Nanobody design against an Actinomycetes response regulator

The starting design is a 125-residue nanobody that sits against a response regulator transcription factor from Actinomycetes, touching it with all three CDR loops and part of the framework. Every structure and binding outcome here is computed by a prediction model, and none is measured. Residues are numbered sequentially along each chain, without an antibody numbering scheme.

Target sequence: MPAALRKAGVTVREYEVLRLVVERFGNAEIAERLFLSPRTVERHVASLKARTGRQSRADLITHARPLIGGSAPM

Starting design: QVQLQESGGGLVQAGGSLRLSCAASGRTRGIMVVGWFRKAPGKEREFVAAINTLVDSTYYADSVKGRFAFSRDNAKNTVYLQMNSLKPEDTAVYYCVAAKGYRGGDFPAERFDYWGQGTQVTVSS

Predicted complex (target, then binder):
């Protein structure tokens, strides 16, 4: 996890969600892949926005993608 | 839609080392678990090791902890399994596996959508 996100208080579970958000997976697919309810994914996205000071999903993606970098899926 | 190619298997004396490699190609977007299973004659497939690629957390079967080490090269879509202090009971066909779903702390064989062809590891006494 990038240091800036850890310092913002992003949890490991929230970071897993964020990694899929920046790849443009929707909440329903994120929920399926992580074995969560869609409501739980919504709460994680809201927490990510709050911890990073971002107000929209698009803003969150734009902010987070440079921090995560160009990691290959494997 | 994802191809996994293992390499690095072979014959080694007990106490020796081998490094397995697994290269992924194809539609790798969304892979979040990569790992290794093994199948020995007369035994069921056994979980060996895995990595959650979203957070880089590694997991090992108790039988290999402290002897096997997982690593990966993000630039090459490749993972490695360093196997040290090998024992005759490590003899098996080793399969690289990958999944696009993850449920923490649990790695049943049925979770893995993609399987390599396997590479034989033989440890002689």
């Amino acid at each position: 996890m990038p240091a800036a996100l850890r310092k913002a208080g992003v949890t490991v579970r929230e970071y897993e969600v964020l990694r899929l958000v920046v790849e443009r997976f929707g909440n329903a697919e994120i929920a399926e892949r992580l074995f969560l309810s869609p409501r739980t994914v919504e709460r994680h996205v809201a927490s990510l926005k709050a911890r990073t000071g971002r107000q929209s999903r698009a803003d969150l993606i734009t902010h987070a993608r440079p921090l995560i970098g160009g990691s290959a899926p494997m | 839609q994802v191809q996994l190619q293992e390499s690095g298997g072979g014959l080694v004396q007990a106490g020796g080392s081998l490094r397995l490699s697994c290269a992924a190609s194809g539609r790798t977007r969304g892979i979040m678990v990569v790992g290794w299973f093994r199948k020995a004659p007369g035994k069921e497939r056994e979980f060996v090791a895995a990595i959650n690629t979203l957070v880089d957390s590694t997991y090992y079967a108790d039988s290999v902890k402290g002897r096997f080490a997982f690593s990966r090269d993000n630039a090459k879509n490749t993972v490695y399994l360093q196997m040290n202090s090998l024992k005759p009971e490590d003899t098996a066909v080793y399969y690289c596996v990958a999944a696009k779903g993850y449920r923490g702390g649990d790695f049943p064989a049925e979770r893995f959508d993609y399987w390599g062809q396997g590479t034989q590891v033989t440890v002689s006494s």

CDR2 lies on the target helix carrying Val12, Glu16, Arg19 and Leu20. CDR1 spans target Leu20, Glu23, Phe25 and Arg33, while CDR3 meets Arg33 and the loop residue Phe35. The target's last residue, Met74, rests against binder Ala24, Val34, Arg72 and Val79. Each candidate is made from, and compared with, the parent sequence, meaning the best design up to that point.

Y102L, in CDR3, is predicted to boost binding and enters the parent sequence. Like the tyrosine, leucine forms a backbone-to-backbone hydrogen bond with target Arg33, but it also packs against target Leu34. That hydrophobic pairing may outweigh the hydrogen bonds lost from binder Gly30 to target Arg33 and from binder Arg72 to target Met74.

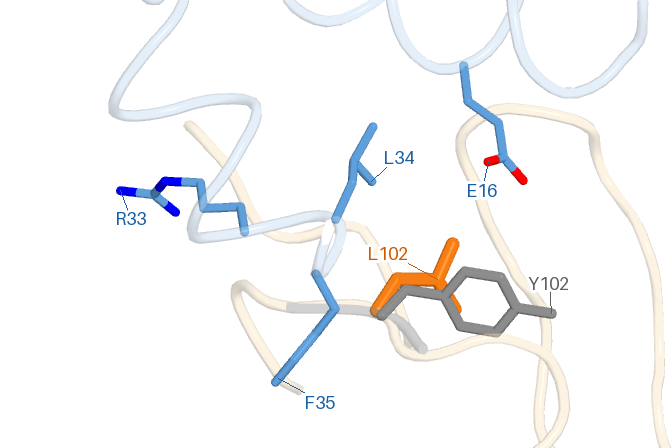
Y102L near target Arg33 and Leu34, with the old side chain in gray, the new one in orange and target residues in blue. Here and below, any dashes link polar atoms that lie close in one sampled model; only those that persist from model to model count as bonds in the text.

With L54V, in CDR2, the modelled interaction gets much weaker. Leu54 lies against target Glu16, Arg19 and Leu20, and its backbone hydrogen-bonds to Arg19. The valine candidate cannot be placed reliably, perhaps because the shorter side chain falls short of this helix.

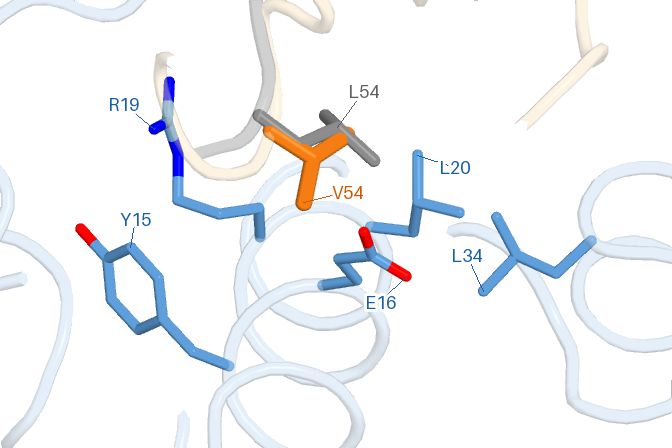
L54V laid onto the parent's pose, near target Glu16, Arg19 and Leu20.

Combining L54V with R103S, in CDR3, also ranks far worse. Binder Arg103 rests on target Phe35 in the parent, but this candidate has no dependable binding geometry. Since L54V does similar damage alone, the serine's effect is unknown.

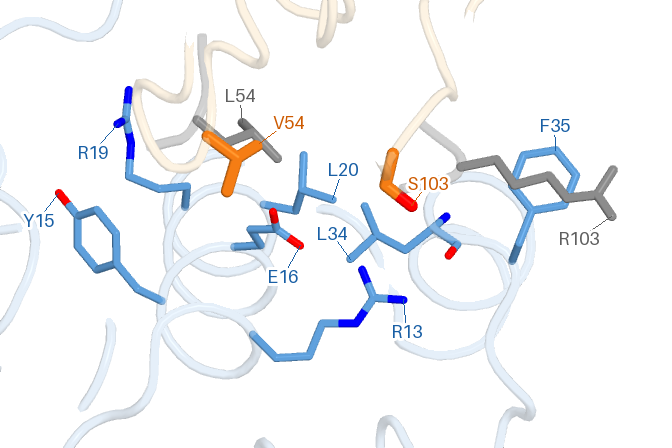
L54V and R103S laid onto the parent's pose, near target Arg19, Leu20 and Phe35.

I31H, in CDR1, sharply reduces predicted binding. Ile31 only grazes target Pro73, yet histidine leaves the complex poorly defined. So light a contact does not explain the result; the isoleucine may help shape its own loop.

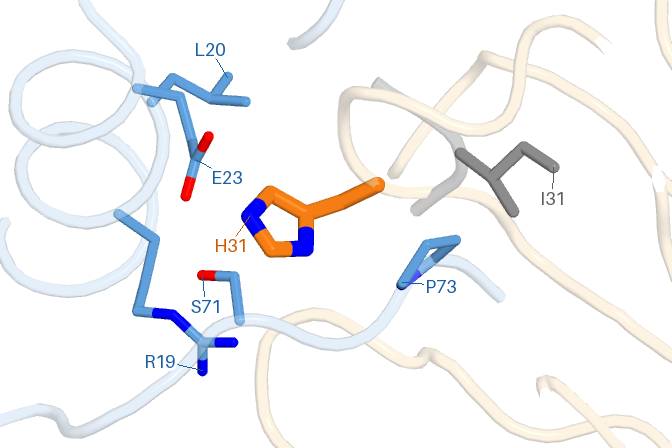
I31H near target Glu23 and Pro73.

The CDR1 mutation T28N is inferior by the score. Thr28 has no consistent partner in this parent, whereas asparagine hydrogen-bonds to the backbone of target Met74, and binder Gly30 regains its bond to target Arg33. These added bonds leave the decline unexplained.

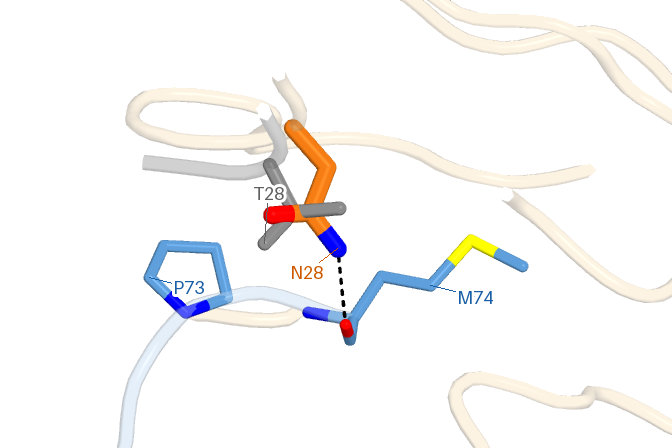
T28N beside target Pro73 and Met74.

L54M is predicted to diminish binding greatly. Methionine keeps the leucine's contacts with target Arg19 and Leu20, but both it and binder Val55 stop packing on target Glu16. Gains elsewhere, at target Leu34, Pro73 and Met74, do not compensate. A flexible, unbranched chain may fit the helix less snugly.

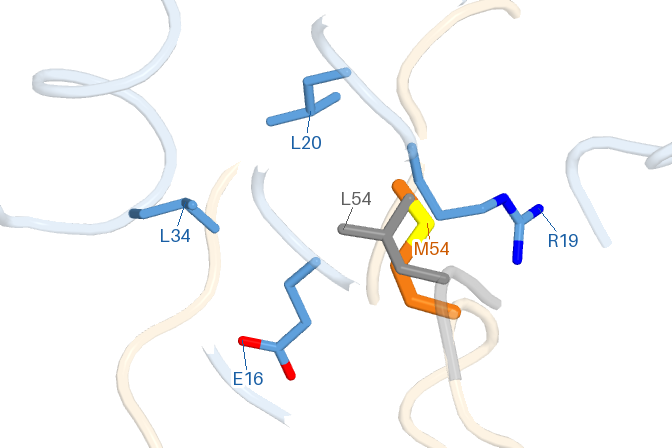
L54M against target Glu16, Arg19 and Leu20.

L102W ranks worse. Tryptophan preserves the backbone bond to target Arg33 and the packing on Leu34, and adds a hydrogen bond to Glu16. Binder Thr53 also bonds to target Pro73. The contacts offer no clear cause, although both aromatics tried here trail leucine, suggesting that a bulky ring is a poorer fit.

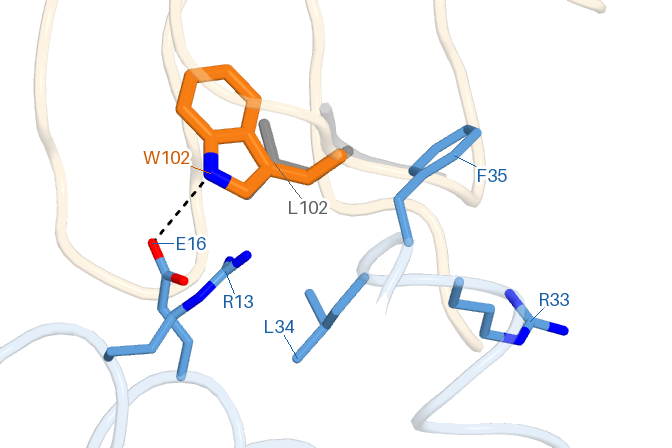
L102W among target Glu16, Arg33 and Leu34.

Predicted binding is reduced by R111K, in CDR3. Neither the arginine in this parent nor the lysine touches the target steadily, and the charge is conserved, so any effect is probably indirect.

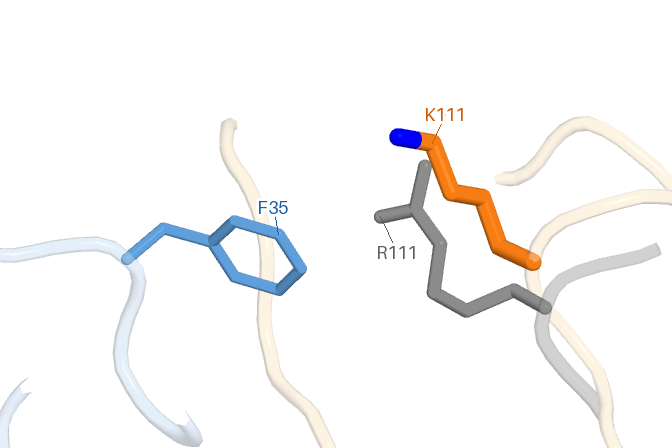
R111K with target Phe35.

When I31L and R111P come together, the modelled interaction gets weaker. Leu31 packs on target Met74, where isoleucine only brushed Pro73, while position 111 still has no regular partner. Proline could distort CDR3, but the mutations cannot be judged separately.

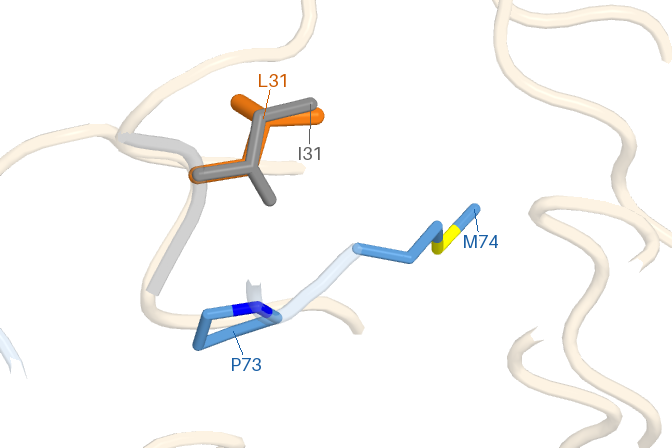
I31L beside target Pro73 and Met74.

The pair V55R and R103M is far inferior by the score. In the parent, CDR2's Val55 fits against target Val12, Tyr15 and Glu16, and Arg103 against Phe35. The candidate finds no convincing placement. A long, charged arginine may not suit the valine's site, though either mutation could be responsible.

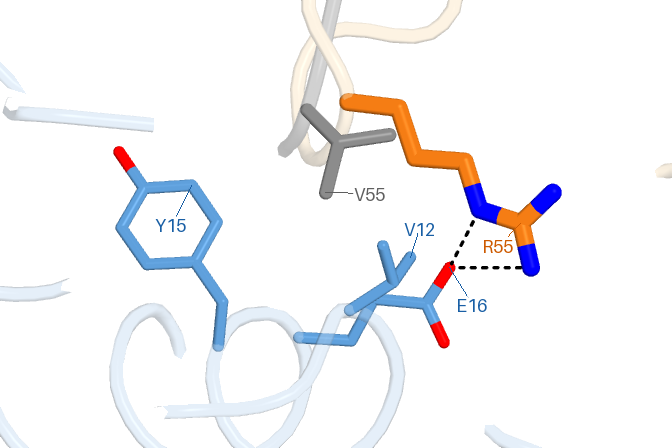
V55R near target Val12, Tyr15 and Glu16.

G101K, in CDR3, improves predicted binding and is carried forward. Glycine hardly reaches target Arg33, whereas lysine packs along Glu32, Arg33 and Phe35 and forms a salt bridge with Glu32. It seems well matched, offering a hydrocarbon stem for packing and a positive tip for the acid. Binder Thr53 and Asn77 also gain hydrogen bonds to the target backbone at Pro73 and Met74, respectively.

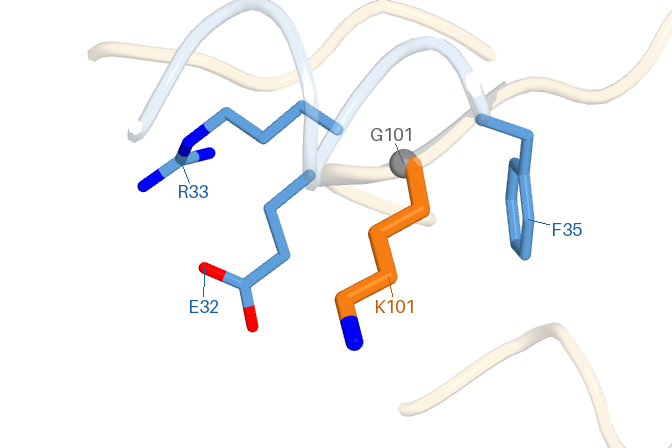
G101K alongside target Glu32, Arg33 and Phe35.

R29N, in CDR1, ranks worse than this new parent. Arginine hydrogen-bonds to the backbone of target Glu23 and lies against Phe25. Asparagine merely skims these residues and Pro73, apparently lacking the reach for either job.

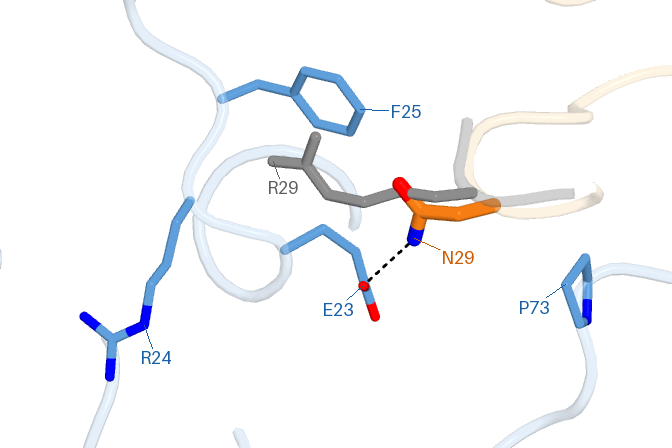
R29N near target Glu23, Phe25 and Pro73.

L54M, now in the Lys101 background, is predicted to diminish binding. This time methionine retains all of the leucine's contacts, but binder Val55 loses target Val12 and Glu16, and binder Leu102 loses target Leu34. Val55 slips off Glu16 in both methionine candidates, suggesting that leucine helps seat its neighbour.

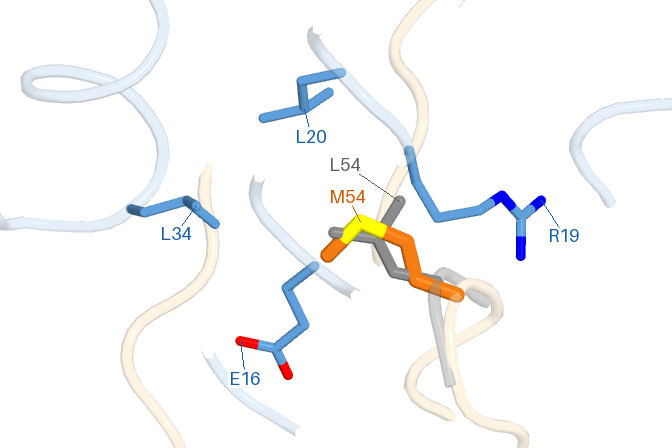
L54M beside target Glu16, Arg19 and Leu20.

With M32L in CDR1 and G104E in CDR3, the modelled interaction gets stronger, and both join the parent sequence. Leu32 packs on target Leu20 and Arg33, as methionine did. Gly104 had no lasting contact, and Glu104 sits close to target Glu16, a normally unfavorable meeting of like charges. Binder Gly30 recovers its bond to target Arg33, while binder Thr53, Val55 and Leu102 lose contacts with target Pro73, Val12 and Leu34, respectively. The contacts do not clearly explain the gain, and neither mutation can be credited alone.

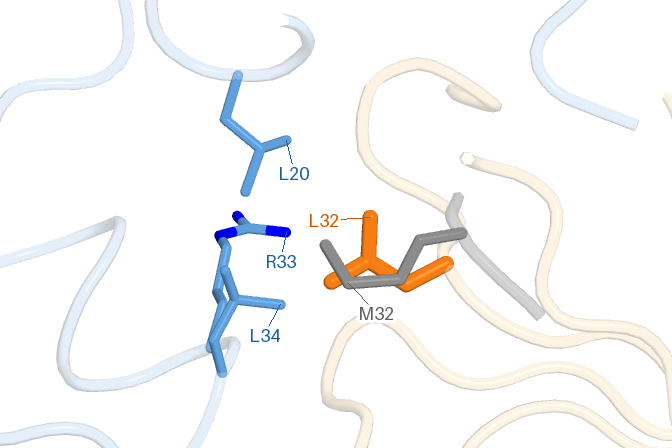
M32L with target Leu20, Arg33 and Leu34.

R29L with I31T ranks far worse. The parent's Arg29 engages target Glu23 and Phe25, and its Ile31 now packs on Met74. Leucine cannot make the arginine's side-chain hydrogen bond, and threonine offers less hydrophobic surface. Either change might explain why no trustworthy arrangement emerges.

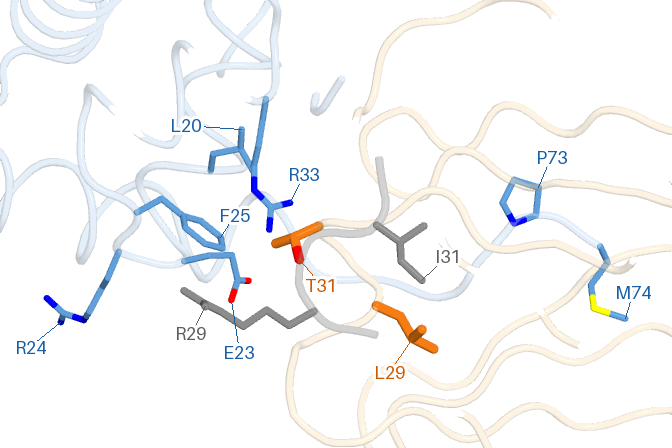
R29L and I31T near target Glu23, Phe25 and Met74.

L102V leaves predicted binding essentially unchanged, and leucine stays. Both residues make the backbone bond to target Arg33, and in this parent leucine no longer packs on Leu34, so shortening it probably costs little. Elsewhere, binder Thr53 replaces Thr28 against target Pro73, and binder Asn77 loses its bond to target Met74.

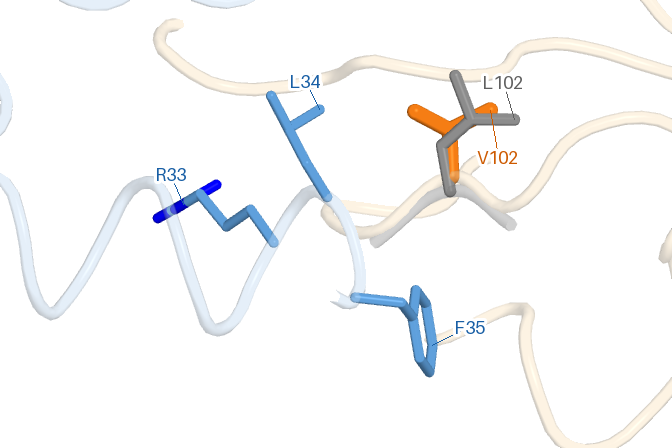
L102V beside target Arg33 and Leu34.

L32K makes the modelled interaction much weaker. Leucine sits against target Leu20 and Arg33, while the lysine candidate has no reliable fit. A positive charge is probably unwelcome between a hydrophobic residue and an arginine.

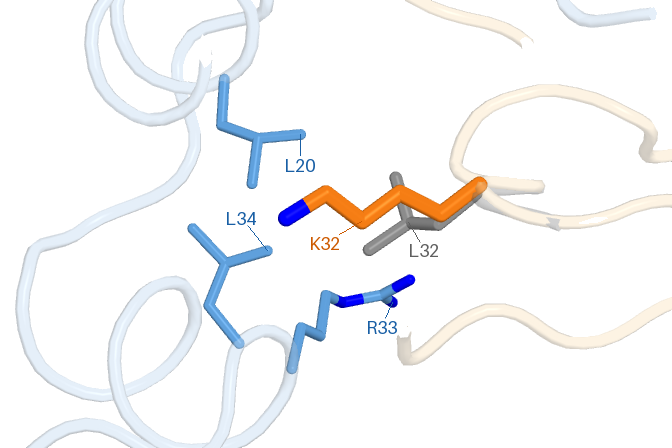
L32K laid onto the parent's pose, near target Leu20 and Arg33.

Predicted binding falls steeply with N52F, in CDR2. Asparagine hydrogen-bonds to target Glu16, but the phenylalanine ring cannot, and it finds no steady contact instead. Binder Val55 picks up target Tyr15, while binder Arg111 loses the contact it has with target Phe35 in this parent. The missing polar partner for Glu16 is a likely cause.

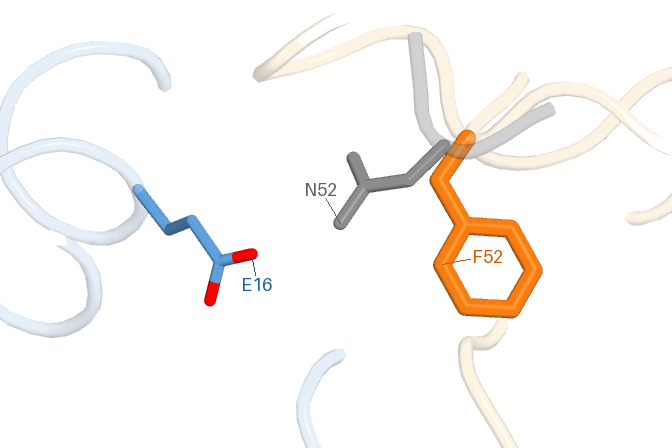
N52F near target Glu16.

R103G is inferior by the score. Glycine gives up the arginine's packing on target Phe35, and binder Lys101 and Arg111 leave that ring too. Binder Leu32 also loses target Leu20, although binder Leu102 regains target Leu34. Arg103 may therefore help organize CDR3 around Phe35.

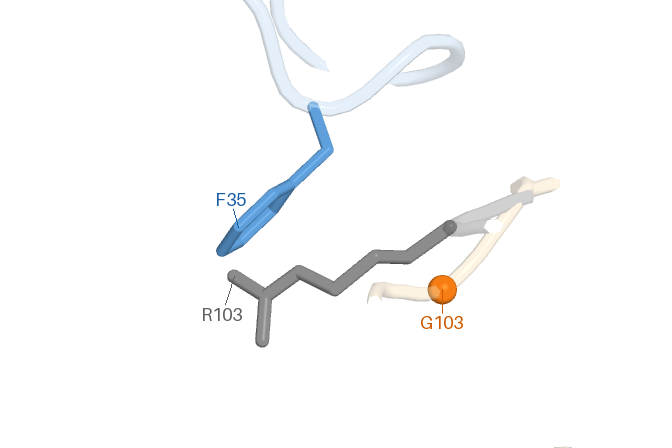
R103G near target Phe35.

The best design overall carries M32L, G101K, Y102L and G104E. It ranks far better than the starting design, and its interface is predicted with confidence.

Final design: QVQLQESGGGLVQAGGSLRLSCAASGRTRGILVVGWFRKAPGKEREFVAAINTLVDSTYYADSVKGRFAFSRDNAKNTVYLQMNSLKPEDTAVYYCVAAKKLREGDFPAERFDYWGQGTQVTVSS

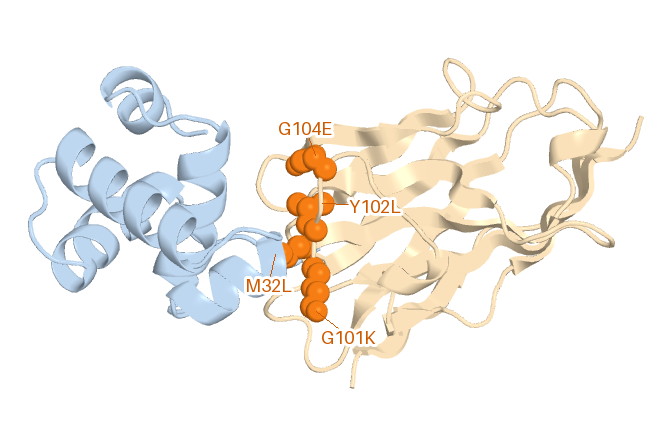
The whole final complex, with the target in pale blue, the binder in pale orange and side chains that differ from the start as orange spheres.

Along the target helix from Glu16 to Leu20, the predictions favor a small hydrogen-bonding residue, asparagine, at binder position 52 and leucine at 54, with Val55 packed alongside. In CDR1 they favor a long arginine at 29 for target Glu23 and Phe25, isoleucine at 31 near the target's tail, and a hydrophobic leucine or methionine at 32 against target Leu20 and Arg33. The framework continues to cradle target Met74.

Around target Glu32 to Phe35, the predictions favor lysine at binder position 101 for the salt bridge, a compact aliphatic residue at 102 with its backbone bonded to Arg33, and arginine at 103 against Phe35. They also prefer keeping Thr28 and Arg111, for reasons the contacts do not reveal, while Glu104 is supported only together with Leu32. They argue against valine or methionine at 54, a positive charge at 32, histidine at 31, aromatic rings at 52 or 102, and shortening the arginines at 29 and 103.